A minibinder for oyster complement C1q-like protein 4

A tryptophan, the bulkiest residue of the site, lies among the β-strands of our target, complement C1q-like protein 4 from oysters (Ostreidae). Its partner here is a 63-residue minibinder. Nothing below is measured, and every structure and outcome is a computed prediction.

Target sequence: MSQDFPKSGASHTLVFDTVVTNVGNGYHSTTGIFLAPETGVYVFSWSMRLFNGEYHRAELIHNYQVMGVAYLYAPTGDHTVSETIVIQVNQGDDVYLRTQVGDNNGDIESGSGGRSIFSGWKLN

Starting binder sequence: MSLDELLKEFGMSEEAAEALLKSLSENPNSFQIFIARLPGDDDDDNEEFEKLADKIIEAILKR

Computed backbone of the complex, before any changes:
Amino acid sequence: MSQDFPKSGASHTLVFDTVVTNVGNGYHSTTGIFLAPETGVYVFSWSMRLFNGEYHRAELIHNYQVMGVAYLYAPTGDHTVSETIVIQVNQGDDVYLRTQVGDNNGDIESGSGGRSIFSGWKLN
Amino acid sequence: MSLDELLKEFGMSEEAAEALLKSLSENPNSFQIFIARLPGDDDDDNEEFEKLADKIIEAILKR
Repeated sequence: MSQDFPKSGASHTLVFDTVVTNVGNGYHSTTGIFLAPETGVYVFSWSMRLFNGEYHRAELIHNYQVMGVAYLYAPTGDHTVSETIVIQVNQGDDVYLRTQVGDNNGDIESGSGGRSIFSGWKLN
Repeated sequence: MSLDELLKEFGMSEEAAEALLKSLSENPNSFQIFIARLPGDDDDDNEEFEKLADKIIEAILKR
């Protein structure tokens, strides 16, 4: 179990603290926030793995705005869902994933059976 | 193993991996990129992750 989100909990920032690469040093793995080093059009992509009865409502935040919302439910077995979004980001802007208040239960899984990831890159 | 295959094995969707590879080919010398995961909670997954992460970094540097 990599991260647990109880039903009664408030919104929680998803902290992807296990970093493969961080060219440009924009991702802050201690907070889970991407702080854009350069203005540009960026691609952000995430995958979440859920298991037996787990569900989460997750949202991508650019500064103060919800840019995408996904409701993820794994009624039985493993489910992985992915979303990719392209947004214009200014230098110094924040981008991160968080759980939305409400509709969350169980862990977001990450392990040998599949990984939950967050990635982003500058398109241009 | 190609970078495309490594990214998919890591857990990126096919769409995301293809988009990243296109961006890398268009901007070979200067780019902003991060790839991170939620931490694994078993020792075998952590070891497998480190090996895969090393291969991904090596493949990115060779592109």

The binder's strand, Gln32 to Arg37, pairs through its backbone with target Thr18 to Val23 on one side and Phe118 to Lys122 on the other. Its helices add side-chain contacts: binder Phe10, Phe49, Ala53 and Ile56 gather around target Val20, while binder Leu20 and Ser23 meet the target's tryptophan, Trp121. All substitutions are in the binder.

Gly40→Ser appears to have no effect on predicted binding. The loop glycine only grazes target Ser110, whereas serine hydrogen-bonds to that residue's backbone. Nearby, binder Asp42 gains a hydrogen bond to target Ser112 as binder Asp45 loses its own, so the changes may offset each other. The starting sequence remains the best design so far.

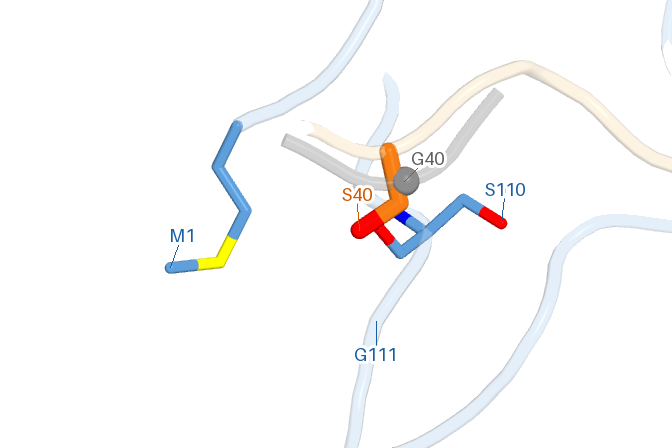
Gly40→Ser, with the old residue in gray, the new one in orange, and target Met1, Ser110 and Gly111 in blue. The close-ups each come from a single predicted structure, whose polar contacts are dashed; the text goes by what most predictions agree on, which may be fewer bonds.

Arg37→Val is worth a look, because it doesn't move predicted binding. The strand arginine hydrogen-bonds to target Ser110 but sits close to the like charge of target Arg115. Valine gives up both the bond and the repulsion, touches target Ile117 and preserves the backbone pairing with target Thr18. The trade seems even, and arginine stays.

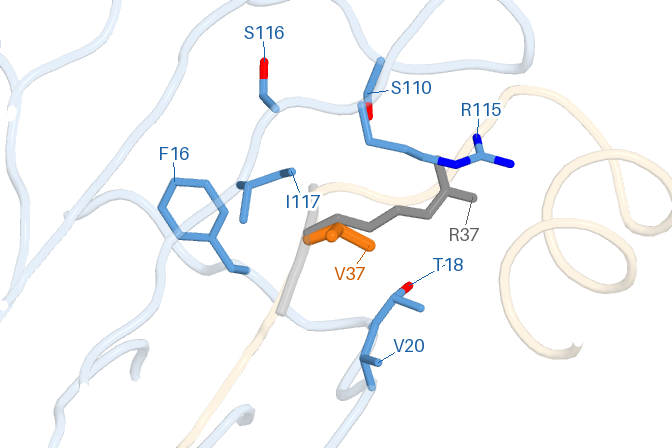
Arg37→Val beside target Thr18, Ser110, Arg115 and Ile117.

As a result of Phe10→Tyr/Phe34→Tyr, predicted affinity drops. Binder Phe10 lies against target Val20, Arg115 and Ile117, and binder Phe34 sits among the target's aromatic Tyr27, Phe34, Phe44 and Phe118. Added hydroxyls may be costly in such greasy surroundings, but the design cannot be placed reliably on the target, and neither substitution can be singled out. Both are dropped.

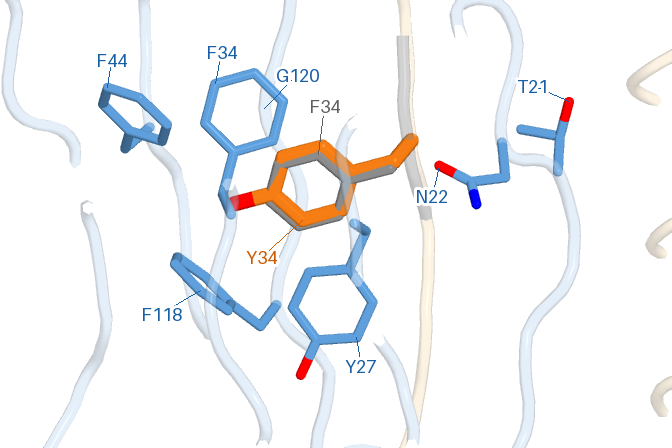
Binder Phe34→Tyr among target Tyr27, Phe34, Phe44 and Phe118.

For Ala16→Arg/Leu20→Gln, the computed binding outlook is likely negative. In the second helix, Leu20 rests on target Trp121, and Ala16 lies just within reach of target Ser45, Thr84 and Trp121. No dependable bound structure emerges, so it is only an inference that these polar replacements cover the tryptophan less well. Neither is kept.

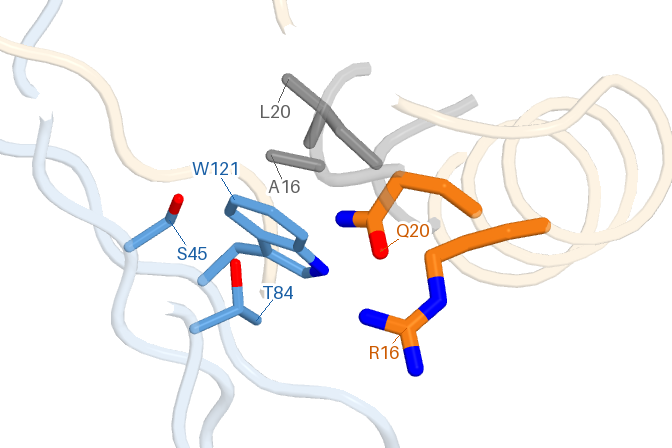
Ala16→Arg/Leu20→Gln laid onto the earlier design's pose, near target Ser45, Thr84 and Trp121.

With Phe31→Pro/Asp41→Leu, binding is expected to stay level with the best design so far. Leucine settles against target Met1 and Ser2, which aspartate only brushes, and its loop forms backbone hydrogen bonds with that methionine. Proline, however, largely gives up phenylalanine's contact with target Val23, and binder Ile33 loses packing against target Thr21 and Val23. Gains at one end of the strand may cancel losses at the other, and the pair is not adopted.

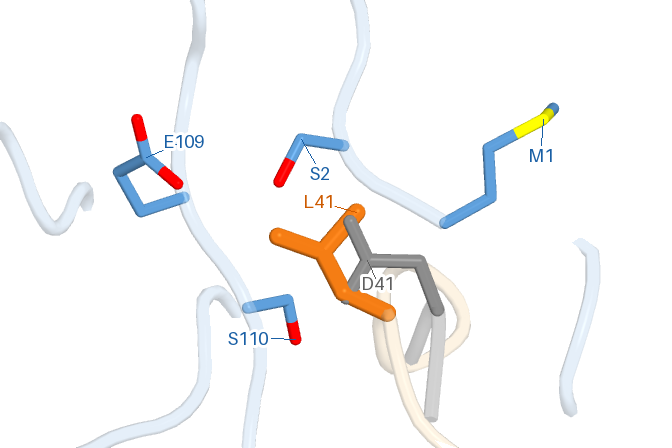
Asp41→Leu near target Met1, Ser2, Glu109 and Ser110.

If Pro39→Gln/Phe49→Tyr is built into the binder, the target is predicted to find it a far looser partner. Beforehand, Pro39 meets target Asp17, and Phe49, in the third helix, covers target Thr18 and Val20. Losing proline could slacken the loop, and tyrosine could bury a hydroxyl, but the modelled complex is too uncertain to tell. The starting design stands.

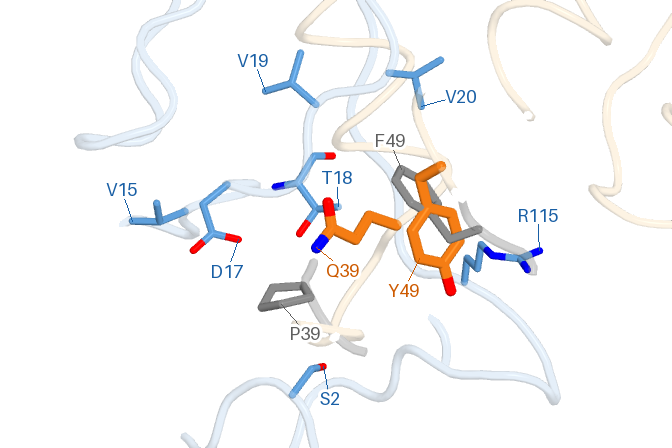
Pro39→Gln/Phe49→Tyr overlaid on the earlier design's pose, with target Asp17, Thr18 and Val20.

Phe31→Leu/Gly40→Ser appears to improve predicted binding. Leucine lies against target Val23 as phenylalanine does. Serine again bonds to the backbone of target Ser110, and binder Asp42 takes over from Asp45 in bonding to target Ser112, now reaching its backbone too. Since the serine alone is neutral, the gain probably needs the leucine or the combination, though the contacts do not clearly show why. This becomes the best design so far.

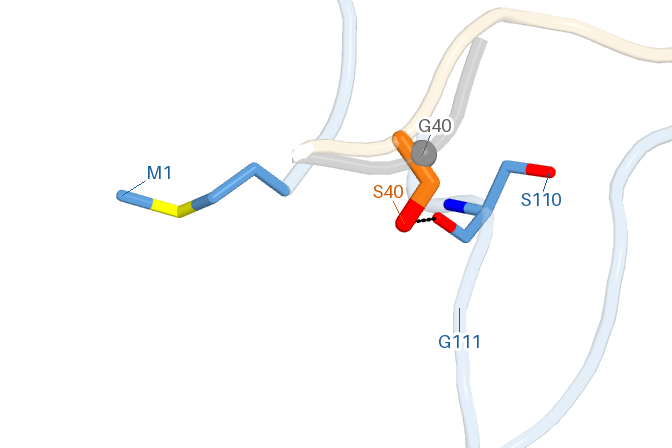
Gly40→Ser next to target Met1, Ser110 and Gly111.

Phe10→Tyr/Leu20→Val deserves a look, because it severely impairs predicted binding. Tyrosine again brings a hydroxyl to a position facing target Val20 and Ile117, while valine may be too short to reach target Trp121 as leucine does. Without a trustworthy bound structure, both explanations are tentative. The pair is discarded.

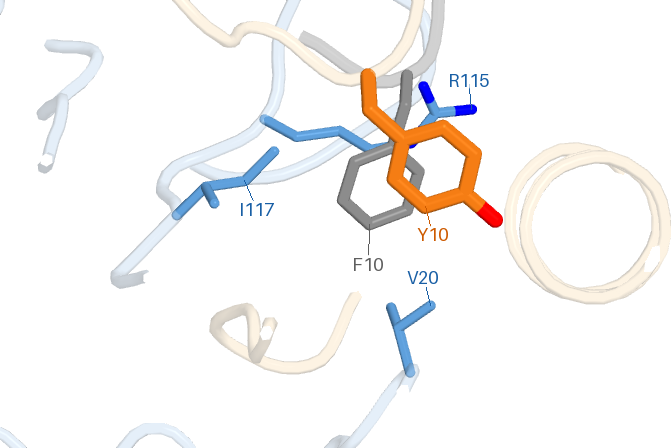
Phe10→Tyr with target Val20, Arg115 and Ile117.

As a result of Ile57→Ala, predicted affinity is gained. Isoleucine in the third helix presses on target Val20, whereas alanine hardly reaches it. Neighbouring binder Ile56 now contacts that valine, and binder Gln32 picks up target Pro37. A smaller side chain may let the helix settle better around a crowded spot. Ala57 joins Leu31 and Ser40 in the best design so far.

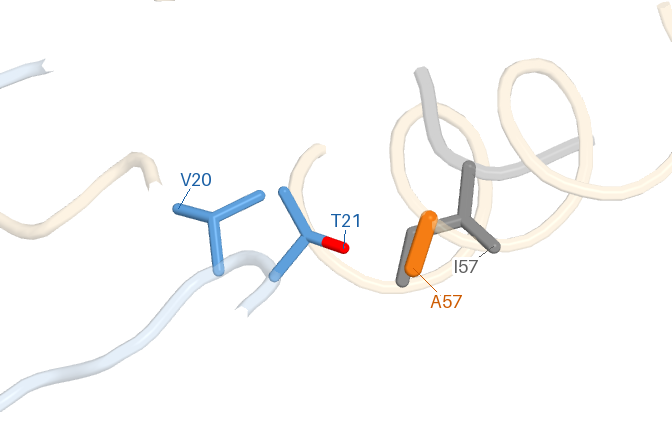
Ile57→Ala beside target Val20 and Thr21.

For Gln32→Asn/Arg63→Gln, the computed binding outlook is likely neutral. The shorter asparagine keeps the backbone pairing with target Lys122 but exchanges packing against target Glu38 and Lys122 for a hydrogen bond to the glutamate. Binder Ile33 loses packing against target Val23, and binder position 63 has no lasting contact in either form. Neither substitution is carried forward.

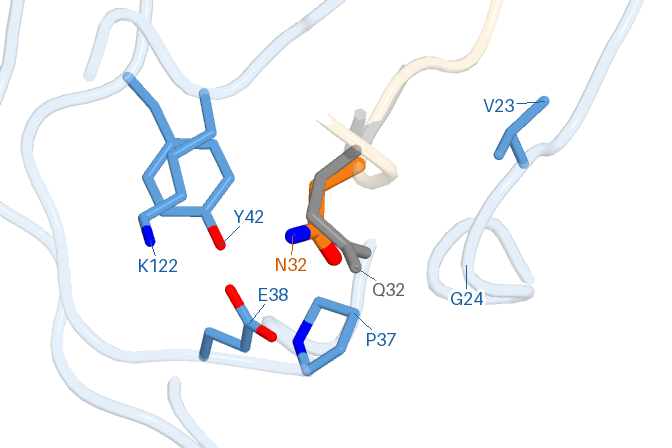
Gln32→Asn near target Pro37, Glu38 and Lys122.

With Ala16→Leu/Asn27→His, binding is expected to decrease relative to the best design so far. Leucine makes fuller contact than alanine with target Ser45 and Trp121. The loop histidine retains asparagine's contact with target Asn124 and bonds to the backbone of target Leu123. Elsewhere, though, binder Arg37 loses its hydrogen bonds to target Ser110, and binder Asp42 its bond to the backbone of target Ser112. These distant losses may outweigh the local gains, and the design is set aside.

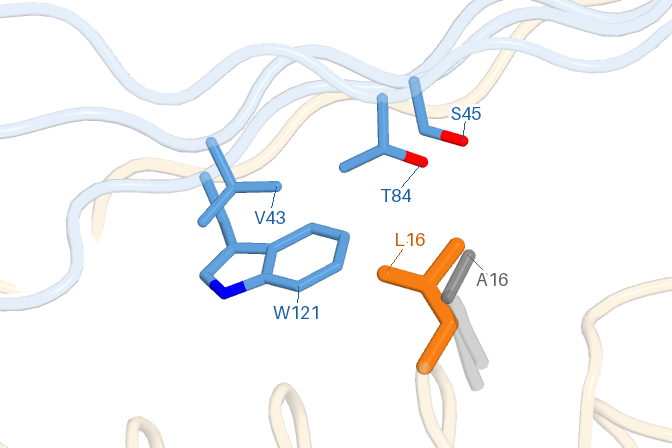
Ala16→Leu with target Val43, Ser45, Thr84 and Trp121.

If Ile35→Val/Asp41→Glu is introduced, the target is predicted to find the binder a much looser partner. Valine keeps isoleucine's backbone pairing and its contacts with target Val20, Thr21 and Ser119, though with less bulk. Glutamate loses aspartate's hold on target Met1 and only skims target Ser2, while binder Phe10, Phe34 and Arg37 also shed contacts. These modest changes do not fully explain so large a drop. Neither substitution stays.

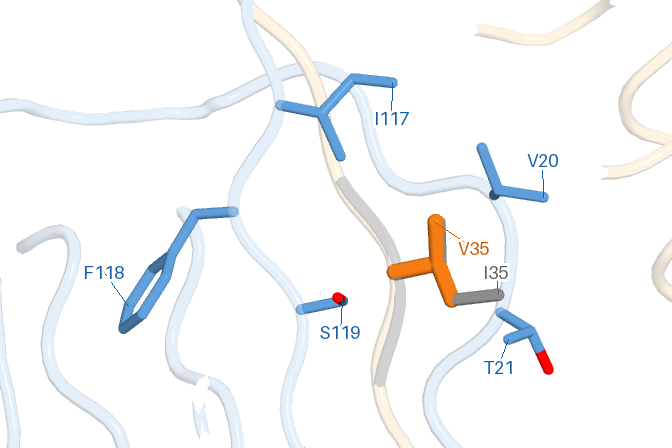
Ile35→Val among target Val20, Thr21, Ile117 and Ser119.

Gln32→Asn alone appears to leave predicted binding unchanged. Packing against target Glu38 again gives way to a hydrogen bond, and the backbone pairing with target Lys122 survives. Binder Leu31 gains a backbone bond with target Gly24 as binder Ile33 loses packing against target Val23. Either amide seems to serve, and glutamine remains.

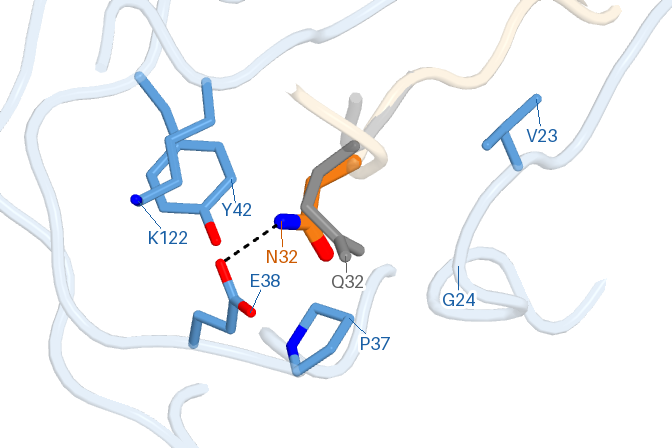
Gln32→Asn with target Val23, Gly24, Glu38 and Lys122.

Ser23→Leu/Ser40→Asp merits a look, because it impairs predicted binding. Both serines give up hydrogen bonds to the target backbone, at Lys122 and Ser110 respectively. Leucine instead leans on target Trp121 and Leu123, and aspartate forms a salt bridge with target Arg115. That arginine meanwhile loses its contacts with binder Glu9 and Phe10, suggesting that the new charge draws it away from existing partners. Both serines are retained.

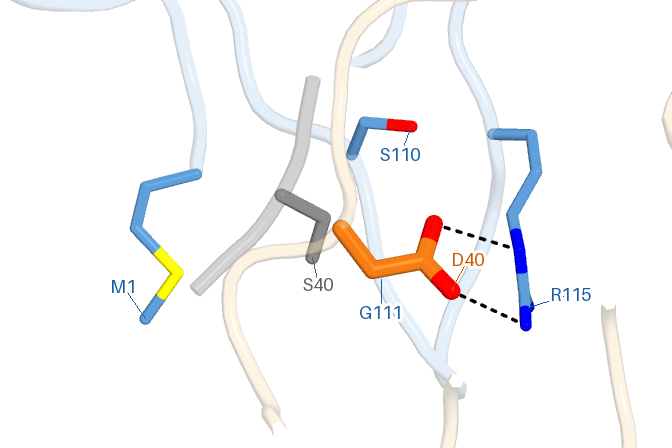
Ser40→Asp near target Met1, Ser110, Gly111 and Arg115.

As a result of Ile35→Leu/Ile56→Val, predicted affinity falls sharply. Both isoleucines touch target Val20, one from the strand and one from the third helix. Leucine lacks the β-branching that suits a strand, and valine shortens the helix's reach. Either could matter, but no reliable complex is available to check, and the pair is dropped.

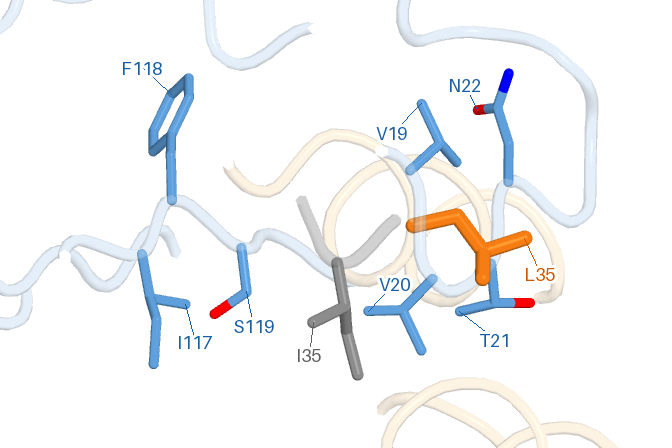
Ile35→Leu placed on the earlier design's pose, beside target Val20, Thr21 and Ser119.

For Phe10→Leu/Leu31→Phe, the computed binding outlook is likely positive. Leu10 still covers target Val20 and Ile117 and keeps its backbone bond to target Arg115, though it no longer lies against that arginine. The restored Phe31 swaps packing against target Val23 for a backbone bond with target Gly24. Binder Met12 also reaches target Trp121, and binder Arg37 pairs with target Asp17. Longer strand pairing may explain the gain, which cannot be assigned to either substitution alone. Both are kept.

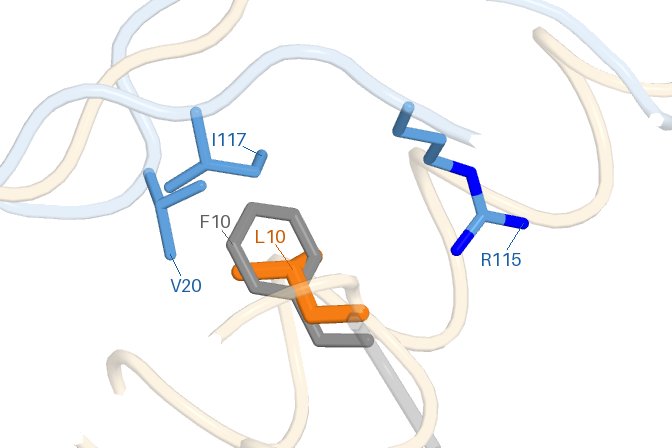
Phe10→Leu facing target Val20, Arg115 and Ile117.

This last design is the best overall. It differs from the start by Phe10→Leu/Gly40→Ser/Ile57→Ala, has a confidently modelled interface and is predicted to bind far better.

Final binder sequence: MSLDELLKELGMSEEAAEALLKSLSENPNSFQIFIARLPSDDDDDNEEFEKLADKIAEAILKR

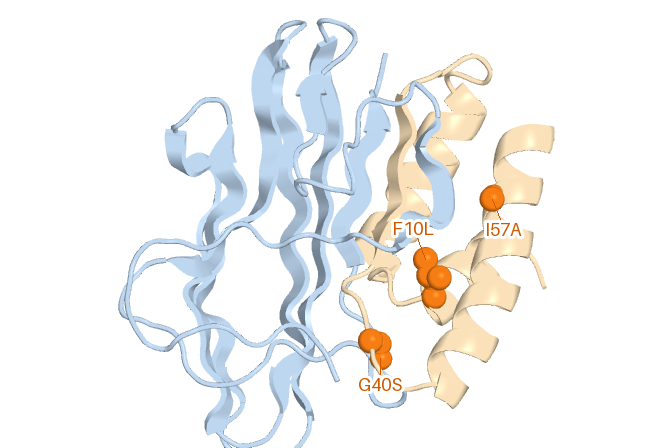
The whole final complex, with the target in pale blue, the binder in pale orange, and binder Leu10, Ser40 and Ala57 as orange spheres.

The predictions favor a binder whose strand pairs with the target along both edges. The best design fills the target's aromatic pocket with binder Phe34, sets binder Ile35 against target Val20 and Thr21, and tucks binder Leu38 against target Phe16 and Ile108. The strand's ends are more forgiving, accepting asparagine at 32 and valine at 37. Around target Val20, the favored binder side chains are nonpolar: Leu10, Phe49 and Ile56, with a small alanine at 57. Binder Leu20 covers target Trp121, while the polar binder residues Ser40, Asp42 and Asp45 engage the target loop from Ser110 to Arg115.

The predictions disfavor designs with tyrosine at binder positions 10, 34 or 49, a shorter or polar residue at 20, or even a close substitute for Ile35, although each warning comes from paired substitutions. They also argue against gaining local contacts at the expense of the existing hydrogen bonds to target Ser110, Ser112 and Arg115.